Mutating a minibinder against an Actinomycetes deaminase-reductase domain protein

The target is a bacterial bifunctional deaminase-reductase C-terminal domain-containing protein from Actinomycetes.

Target sequence: MIRPVQQLPSDSTPADLSAYYRDPPDGVRVNMVSTLDGAASFGGVVGPLSDPTDQNLLLTLRGYADVVLVGAGTARAERYGPVKLSTAQVAERRARWGAESAPAIAVVTHTGRLPASLFADAGAPPIVVTTDAVLGAAPQLAARADVVLAGDASVDLPAALTALRARGLRRILCEGGPTLLDELVAHDLVDEMCLTLSPTLAATPATSRPGAPALAAPVRMALGHAMTVDDYVYLRYTRERGPRP

Starting binder sequence: DEEFFNFDFDDYFKWLKADPARYERFMRGMLSEYGITGLSDDEVRAQLKALMKEPGAPTDNVQ

A model of the two together, with the target as the first chain:
């Protein structure tokens, strides 16, 4: 049986998208855009691949997150700053979860090099996931950010996620980049994959990180939905986990 | 952009090098943030030397 792809109007709003995404996993939801030939960026940024619907999706997903997780490289290139939500999103978060604020940005860094935009609102400081080495070399970071230490010299991503969950940050939205995604996949830490297929070709394929733990076998995902807006395809897949004896 | 690691790195570099496995993890972590992966141990050491010598020199591949 061929199941039709759901086509949405080109003027779809965040409210129109909410019905399809409103139940995030208690875990890691990834949102990424890809060209048809598998690139995650063009000229080092996502903007050329994206459209208004993809931006509306990003805002929708952030509204359902406890924390937004991103690699420092992507945070610098895209000039990440504090999350801003609509009045409707703030109201829904308060009603559903008693949440008083937008989710924080949590940046994974091995270098401590962070964009100034992350610190643009003193009332919304970033979480910085980093190492003993980085904090030891840059102790002033703790005065401006909420530092999560996970590893001595390289970030221990499973430990980092455990630390975030211990702080009550359970619904984690990972916005990439490709290197952070590769590491999450290698540790089998992805519970939901939201992928936008941009109708573009970039000829800049991503490279796998060979130092990450390899999977013994590919991880199967179940299709949650497939939608189109114009020539863009929006896919949501959820992690199939077998029963526990 | 904010620069938080302009502290003297020499003390921490000695500590990093005292454990070869820790030093390798540091090197690979630093390179991965610039999108540089898949290198042999010798290539990692060469790339890290180049990055440490040229402060703020990013790769164009942002991950």
């Amino acid at each position: 049986m061929i199941r039709p792809v759901q086509q949405l109007p080109s003027d779809s709003t965040p409210a129109d998208l909410s019905a399809y995404y409103r139940d995030p996993p208690d875990g890691v939801r990834v949102n990424m855009v890809s060209t048809l030939d598998g690139a995650a960026s063009f000229g080092g940024v996502v903007g050329p691949l994206s459209d208004p619907t993809d931006q509306n999706l990003l805002l929708t997903l952030r509204g359902y997150a406890d924390v937004v997780l991103v690699g420092a490289g992507t945070a610098r290139a895209e000039r990440y700053g504090p999350v801003k939500l609509s009045t409707a999103q703030v109201a829904e978060r308060r009603a559903r979860w008693g949440a008083e604020s937008a989710p924080a940005i949590a940046v994974v860094t091995h270098t401590g090099r962070l964009p100034a935009s992350l610190f643009a609102d003193a009332g919304a400081p970033p979480i910085v996931v980093t190492t003993d080495a980085v904090l030891g070399a840059a102790p002033q970071l703790a005065a401006r950010a909420d530092v999560v230490l996970a590893g001595d010299a390289s970030v221990d991503l499973p430990a980092a996620l455990t630390a975030l969950r211990a702080r009550g940050l359970r619904r984690i939205l990972c916005e990439g980049g490709p290197t952070l995604l590769d590491e999450l996949v290698a540790h089998d830490l992805v519970d939901e994959m939201c992928l936008t297929l941009s109708p573009t070709l970039a000829a800049t394929p991503a490279t796998s990180r060979p130092g990450a733990p390899a999977l013994a076998a590919p991880v199967r995902m179940a299709l949650g939905h497939a939608m189109t807006v114009d020539d863009y395809v929006y896919l949501r897949y959820t992690r199939e986990r077998g029963p526990r004896p | 952009d904010e620069e938080f690691f302009n502290f003297d790195f020499d003390d921490y570099f000695k500590w990093l090098k005292a454990d070869p496995a820790r030093y390798e993890r540091f090197m690979r972590g630093m390179l991965s943030e610039y999108g540089i992966t898949g290198l042999s141990d010798d290539e990692v050491r060469a790339q890290l030397k180049a990055l440490m010598k040229e402060p703020g020199a990013p790769t164009d591949n942002v991950q």

All the structures and binding effects described here are predicted by computation, not measured.

Does M30F+P55V weaken or strengthen predicted binding? In the starting binder, M30 in helix 2 rests against the target's T111, while P55 in helix 3 has no consistent partner. The pair strengthens predicted binding greatly and becomes the running best. F30 still meets T111, V55 reaches target R113, and binder Y34 gains contact with target R76, although binder D1 leaves target P115. A rigid ring and a new nonpolar contact could both help, but their effects cannot be separated here.

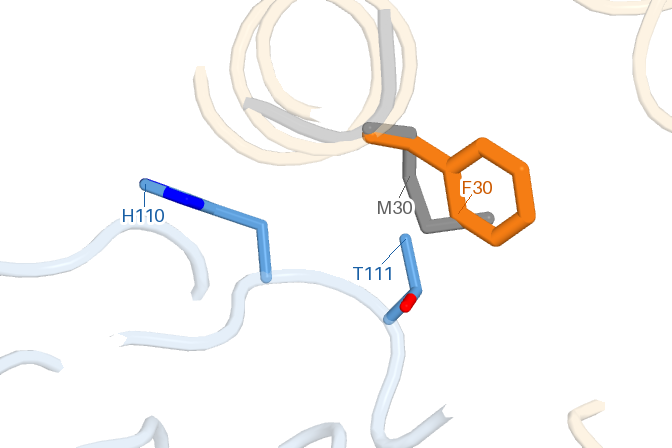
M30F beside target H110 and T111, with the old side chain in gray, the new one in orange and target residues in blue. Dashes in these pictures mark polar contacts in a single prediction; the text counts only contacts that most of the models share.

How does predicted affinity change with F30A, which removes the ring lying against target T111? It falls, so F30 stays. Alanine only grazes target H110 and T111, and a new salt bridge between binder E2 and target R113 does not make up the difference. Position 30 probably needs enough bulk to reach from helix 2 to this target loop.

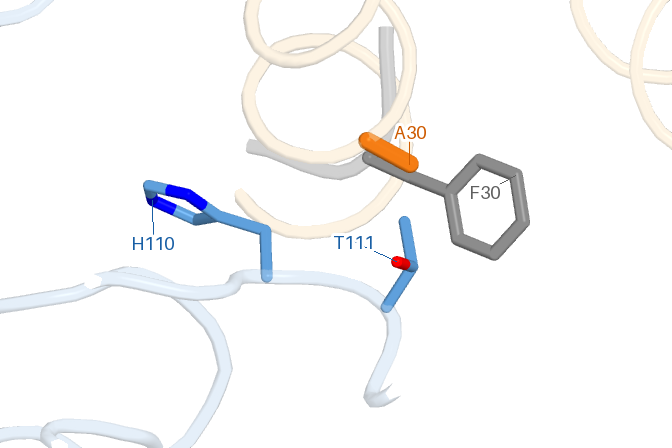
F30A beside target H110 and T111.

Is the binder predicted to bind better with F7A+G29N? F7, in the binder's opening loop, touches target T111, V134 and A137, while G29 in helix 2 just brushes target H110. No, it fares far worse and is dropped. The mutant has no reliable placement on the target. Losing the ring may empty a nonpolar patch, though asparagine could also crowd the space that glycine left free.

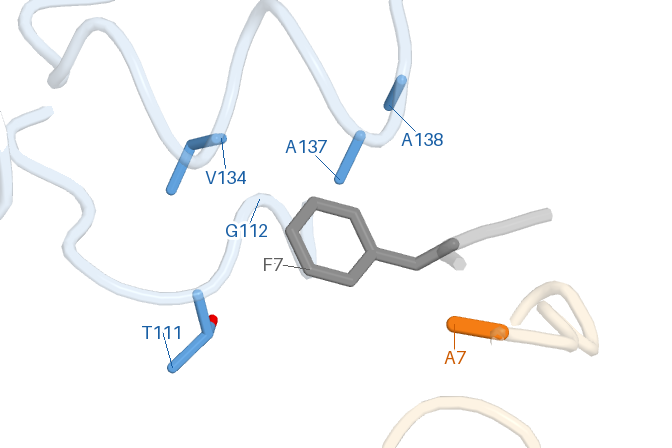
F7A, overlaid on the earlier design's pose, with target T111, G112, V134, A137 and A138.

Is binding expected to weaken or strengthen with F4D+E33Q? The binder's loop residue F4 leans on target F119 and R144. E33 in helix 2 touches target A72, forms a salt bridge with R76, and hydrogen bonds to T109, T111 and the backbone of H110 and T111. Predicted binding weakens sharply, and neither mutation is kept. No convincing complex emerges. One change puts a charge beside an aromatic ring and the other takes a charge out of a polar network, so either could be responsible.

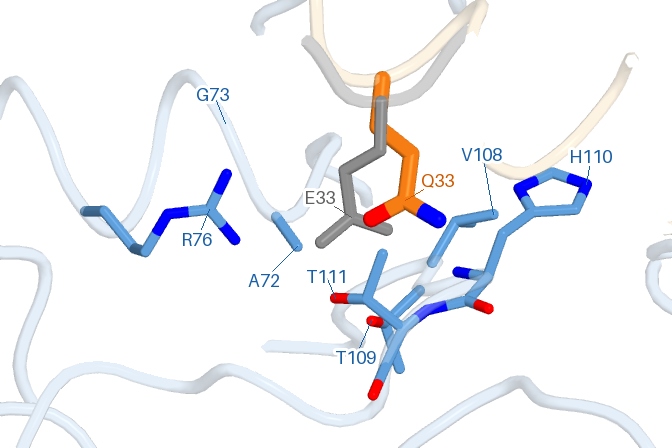
E33Q, overlaid on the earlier pose, with target residues including R76, T109, H110 and T111.

What happens to predicted affinity with Y12A, which trims a helix 1 tyrosine lying against target G136 and A137? It rises, and this mutant becomes the running best. A12 makes only faint contact with target A133 and A137, so the contacts do not explain the gain. Alanine may stabilize the helix, or the bulky tyrosine may have hindered its neighbors' fit.

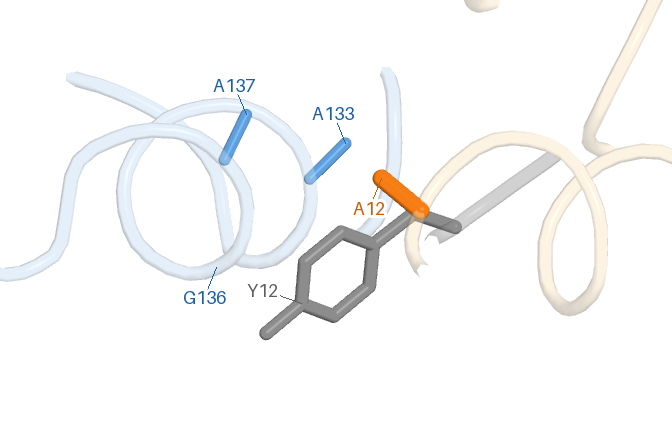
Y12A beside target A133, G136 and A137.

Does E33Q alone give better predicted binding? In the running best, E33 still pairs with target R76 and hydrogen bonds along target T109 to T111. No, the result is far worse, and E33 stays. The binder no longer has a well-defined position on the target. Glutamine is nearly the same size as glutamate, but it is neutral and replaces one hydrogen bond acceptor with a donor. The site therefore seems to need a carboxylate, which can pair with arginine while accepting bonds from threonine hydroxyls and backbone amides.

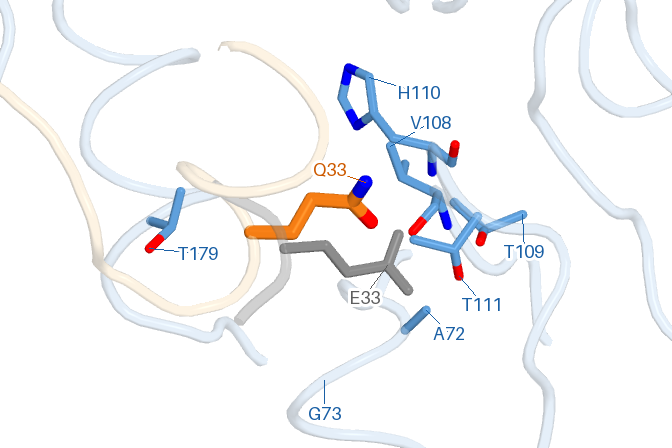
E33Q, overlaid on the earlier pose, with target residues including A72, T109, H110 and T111.

Does L16P+Y34H weaken or strengthen modelled binding? L16 in helix 1 touches target A133, and Y34 in helix 2 lies against target R76 while hydrogen bonding to R113. Modelled binding weakens greatly, so the pair is set aside. The mutant cannot be placed with confidence. Proline tends to disrupt helices, and histidine offers arginine a smaller ring than tyrosine does, so both are plausible causes.

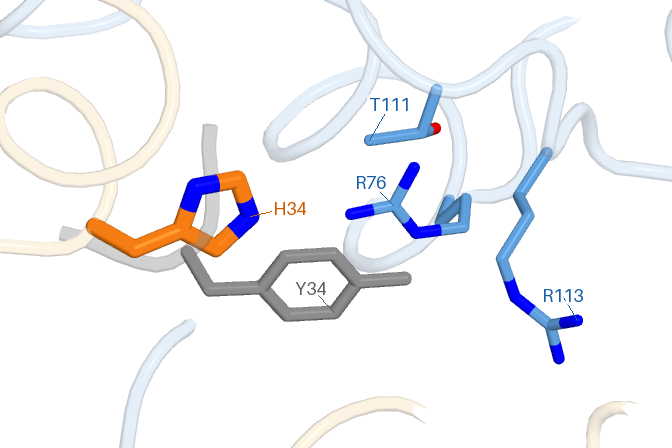
Y34H, overlaid on the earlier pose, with target R76, T111 and R113.

How does predicted affinity respond to F9L+L16W? Both positions are in helix 1, where F9 contacts target A137 and L16 contacts target A133. It falls steeply, leaving the running best unchanged. Neither new side chain holds a steady contact. Binder W15, R22 and V55 also lose their packing against target D152, A153 and R113, respectively, although R22 gains a salt bridge with D152. Such scattered changes suggest that the binder has shifted, perhaps to accommodate tryptophan.

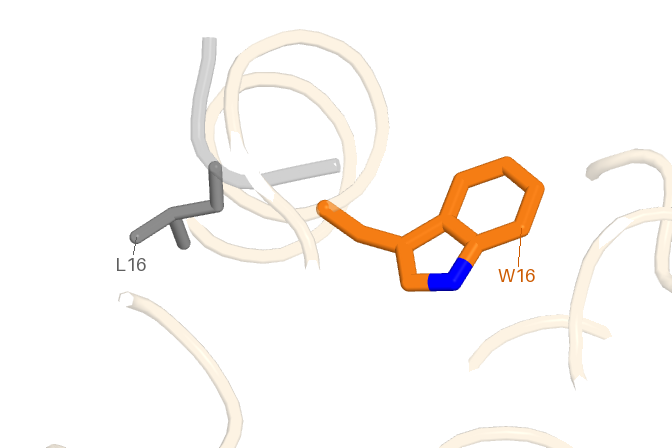
L16W, with the old binder overlaid on the new pose and no target residue near enough to draw.

Is binding expected to improve with S32A+E33T? In helix 2, S32 only skims target T179, while E33 holds its network with target R76 and T109 to T111. No, predicted binding is far worse, and both mutations are discarded. There is no dependable bound structure. Threonine is short and uncharged, and given the result for E33Q alone, losing glutamate is the likelier cause.

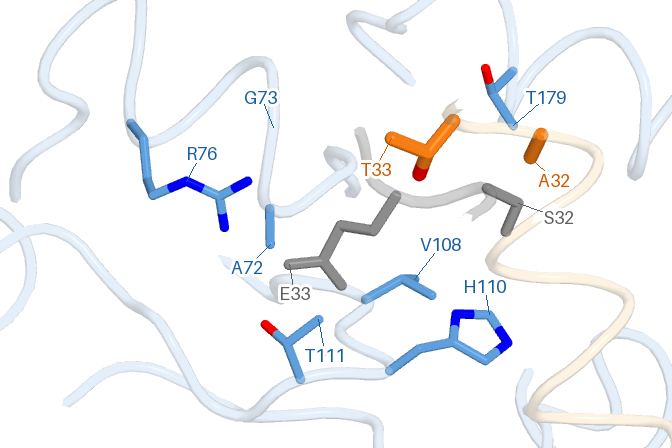
S32A+E33T, overlaid on the earlier pose, with target residues including R76, H110, T111 and T179.

Does F7Y+G38Y loosen or tighten predicted binding? Both sit in binder loops, with F7 now lightly touching target T111, G112 and A137, and G38 just reaching target P210 and G211. Predicted binding loosens greatly, and the pair is not kept. Y7 contacts T111 and A137 and hydrogen bonds to the T111 backbone. Y38 spreads across target R209, G211, A212 and P213, while binder T37 loses its hydrogen bond to the P210 backbone. The added contacts do not explain the drop, but burying a hydroxyl or replacing a flexible glycine may cost more than they return.

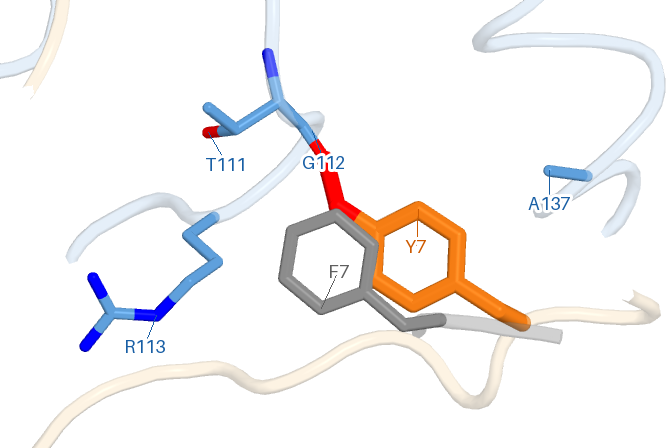
F7Y beside target T111, G112, R113 and A137.

What does F4M+D8E do to predicted affinity? In the opening loop, F4 sits against target F119 and L141, and D8 shares a backbone hydrogen bond with target A137. Predicted affinity holds about steady, and the running best stays as it is. M4 keeps the F119 contact, and E8 keeps the backbone bond. Methionine seems an adequate nonpolar substitute, and a bond between backbones need not depend on side chain length.

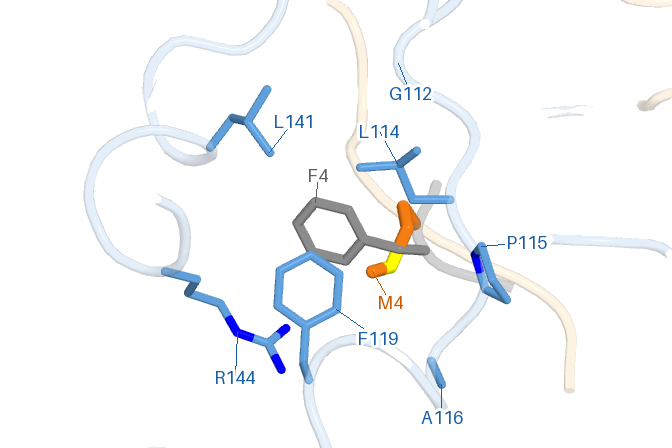
F4M with target residues including F119, L141 and R144.

Does the binder bind better in the model with N6H+A57L? N6 in the opening loop touches target Q140, while A57, in a loop near the other end, has no lasting target contact. Yes, predicted binding is better, and both mutations join the running best. H6 makes a hydrogen bond to Q140 through its backbone, and L57 still has no steady partner. Histidine may settle the opening loop, or leucine may act indirectly, but neither can take the credit alone.

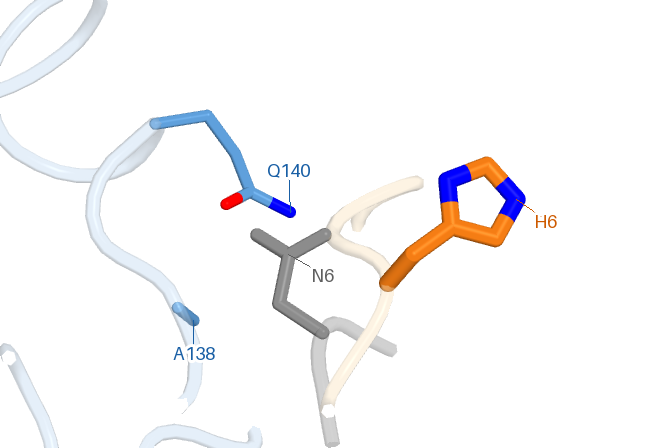
N6H beside target A138 and Q140.

Is predicted binding weaker or stronger with F5K+F7M? In the binder's opening loop, F5 now nestles among target F119, Q140, L141 and R144, and F7 covers target G112, A137 and A138. It is much weaker, so both phenylalanines stay. The mutant finds no clear binding position. Lysine would bring a positive charge to a largely nonpolar patch beside an arginine, and methionine may be a poor replacement for a flat ring.

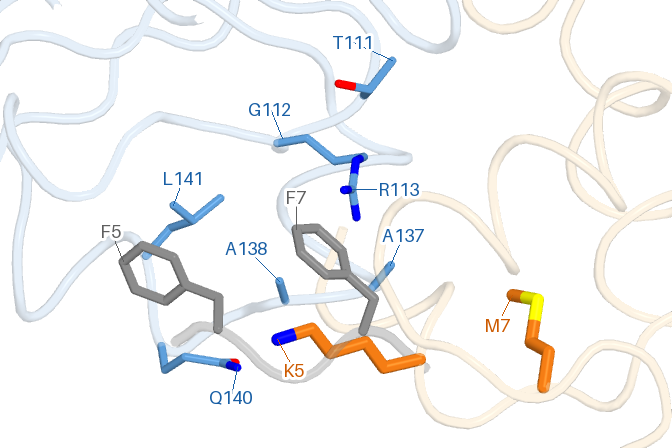
F5K+F7M, overlaid on the earlier pose, with target residues including G112, A137, A138, Q140 and L141.

How does computed affinity move with E2D+V55L? The loop residue E2 only brushes target L114, P115 and A116, while V55 in helix 3 rests on target R113 and hydrogen bonds to it through its backbone. Computed affinity stays about level, and the pair is not carried forward. D2 remains at the fringe, L55 touches R113 without the hydrogen bond, and binder D1 loses its salt bridge with target R79. These peripheral positions appear to tolerate conservative swaps.

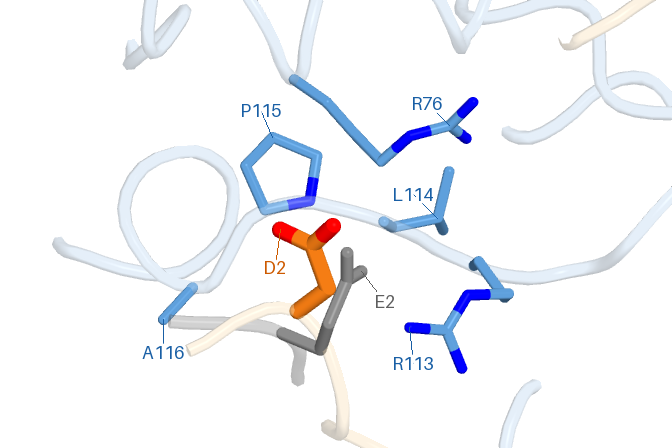
E2D beside target R76, R113, L114, P115 and A116.

Is R22H+Y34H predicted to make a better binder? In helix 2, R22 lies against target D152 and A153, and Y34 touches target R76 and hydrogen bonds to R113. No, it makes a far worse one and is rejected. H22 scarcely reaches its partners, and H34 keeps the hydrogen bond but loses R76. Binder F7 trades target G112 and A138 for V134, binder F9 leaves target A137, and binder W15 gains target D132. Both histidines may be too short, and at position 22 histidine also gives up most of the positive charge near D152.

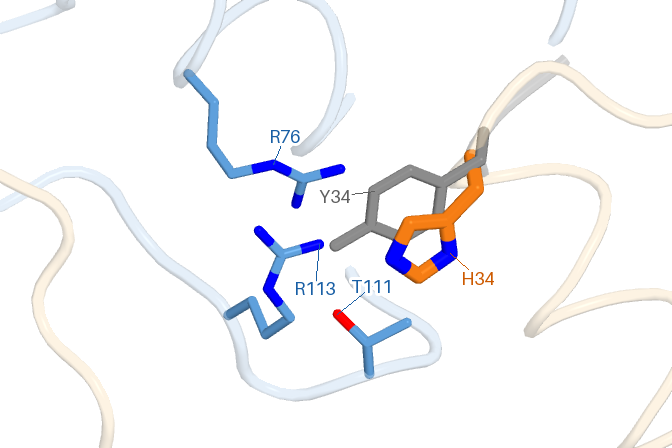
Y34H beside target R76, T111 and R113.

Does E33Y+G38M weaken or strengthen computed binding? E33 is engaged with target A72, R76 and T109 to T111, while the loop residue G38 hardly meets target P210. Computed binding weakens severely, and the running best stands. No trustworthy arrangement of the two proteins is found. A bulky, neutral tyrosine probably cannot reproduce the carboxylate's network, in line with the other replacements of E33, although losing the glycine may contribute.

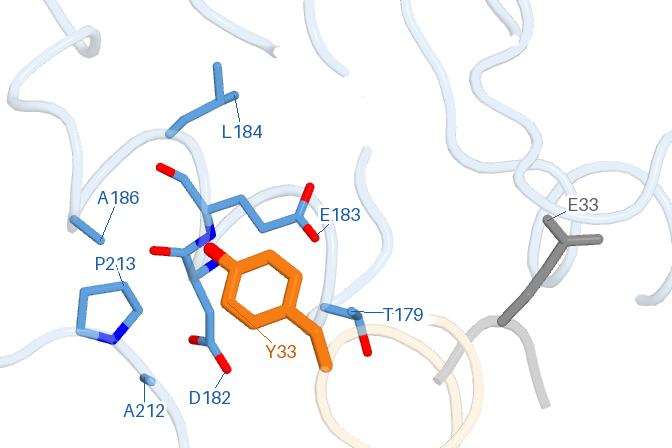
E33Y, overlaid on the earlier pose, with target residues including T179, D182, E183 and P213.

Where does predicted affinity go with F9R+Y34V? F9 in helix 1 sits against target A137, and Y34 in helix 2 links target R76 and R113. It falls a long way, and neither mutation is retained. The binder's placement is too uncertain to read contacts from. Arginine seems ill suited to a small nonpolar partner, and valine has neither tyrosine's reach nor its hydroxyl.

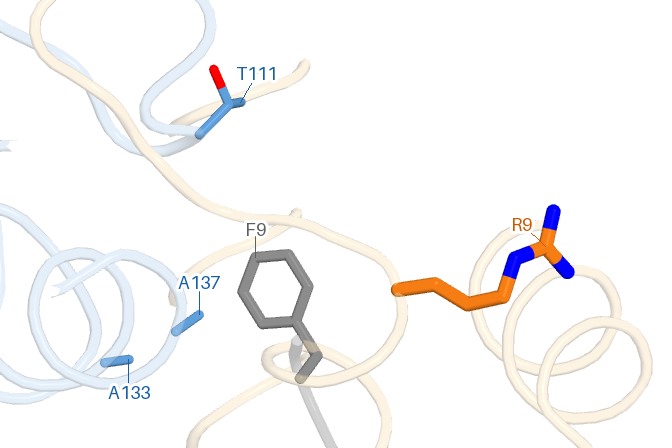
F9R, overlaid on the earlier pose, with target T111, A133 and A137.

Does predicted binding improve with H6N+F30I? H6 in the opening loop hydrogen bonds through its backbone to target Q140, and F30 in helix 2 presses against target T111. No, it worsens, so H6 and F30 remain. N6 and I30 preserve both interactions, and binder L57 even gains contact with target R113, so the contacts alone do not account for the loss. Branched isoleucine may fit less well than a flat ring, or restoring asparagine may undo some of the gain from N6H+A57L.

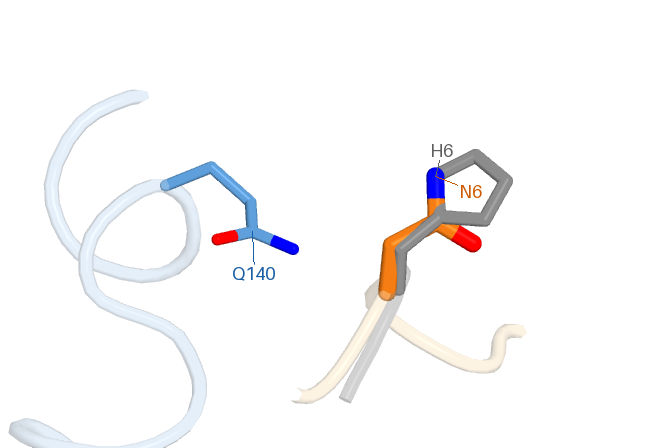
H6N beside target Q140.

The best design in the series carries N6H+Y12A+M30F+P55V+A57L. It is predicted to bind far better than the start, and its interface is modelled with confidence.

Final binder sequence: DEEFFHFDFDDAFKWLKADPARYERFMRGFLSEYGITGLSDDEVRAQLKALMKEVGLPTDNVQ

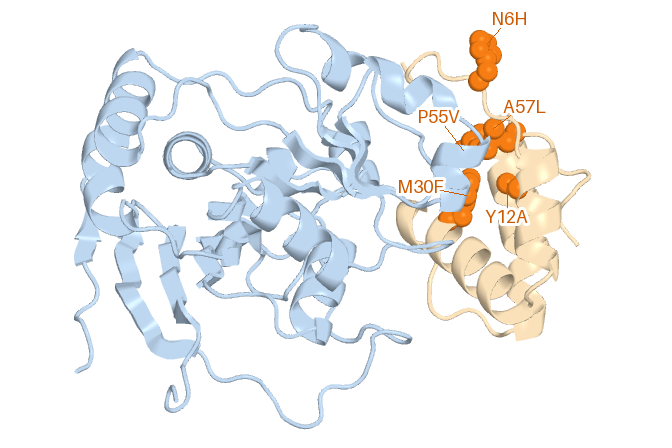
The whole final complex, with the target in pale blue, the binder in pale orange and side chains that differ from the start as orange spheres.

The predictions most clearly favor glutamate at binder position 33, where it pairs with target R76 and hydrogen bonds along T109 to T111. Even glutamine is a very poor substitute. Nearby, they favor phenylalanine at 30 against target T111 and tyrosine at 34 between target R76 and R113, although Y34 is only ever changed alongside another residue.

The favored designs also keep binder F5 against target F119 and L141, and binder F7 and F9 around target A137, with backbone hydrogen bonds from binder positions 6 and 8. Binder W15, R22 and R25 gather around target D152, and valine or leucine at 55 meets target R113. Support for these positions comes from paired mutations or modelled contacts alone, as does the preference for H6 with L57. The preference for alanine over tyrosine at 12 is isolated by a single mutation.

The predictions argue against removing the charge at 33 or shrinking 30 to alanine. More tentatively, they disfavor positive charges in place of the rings at 5 and 9, replacing F7, proline or tryptophan at 16, and large side chains in place of G38. Extra contacts alone do not ensure higher predicted affinity, and the best-tolerated substitutions are conservative ones at binder positions 2, 4, 8 and 55.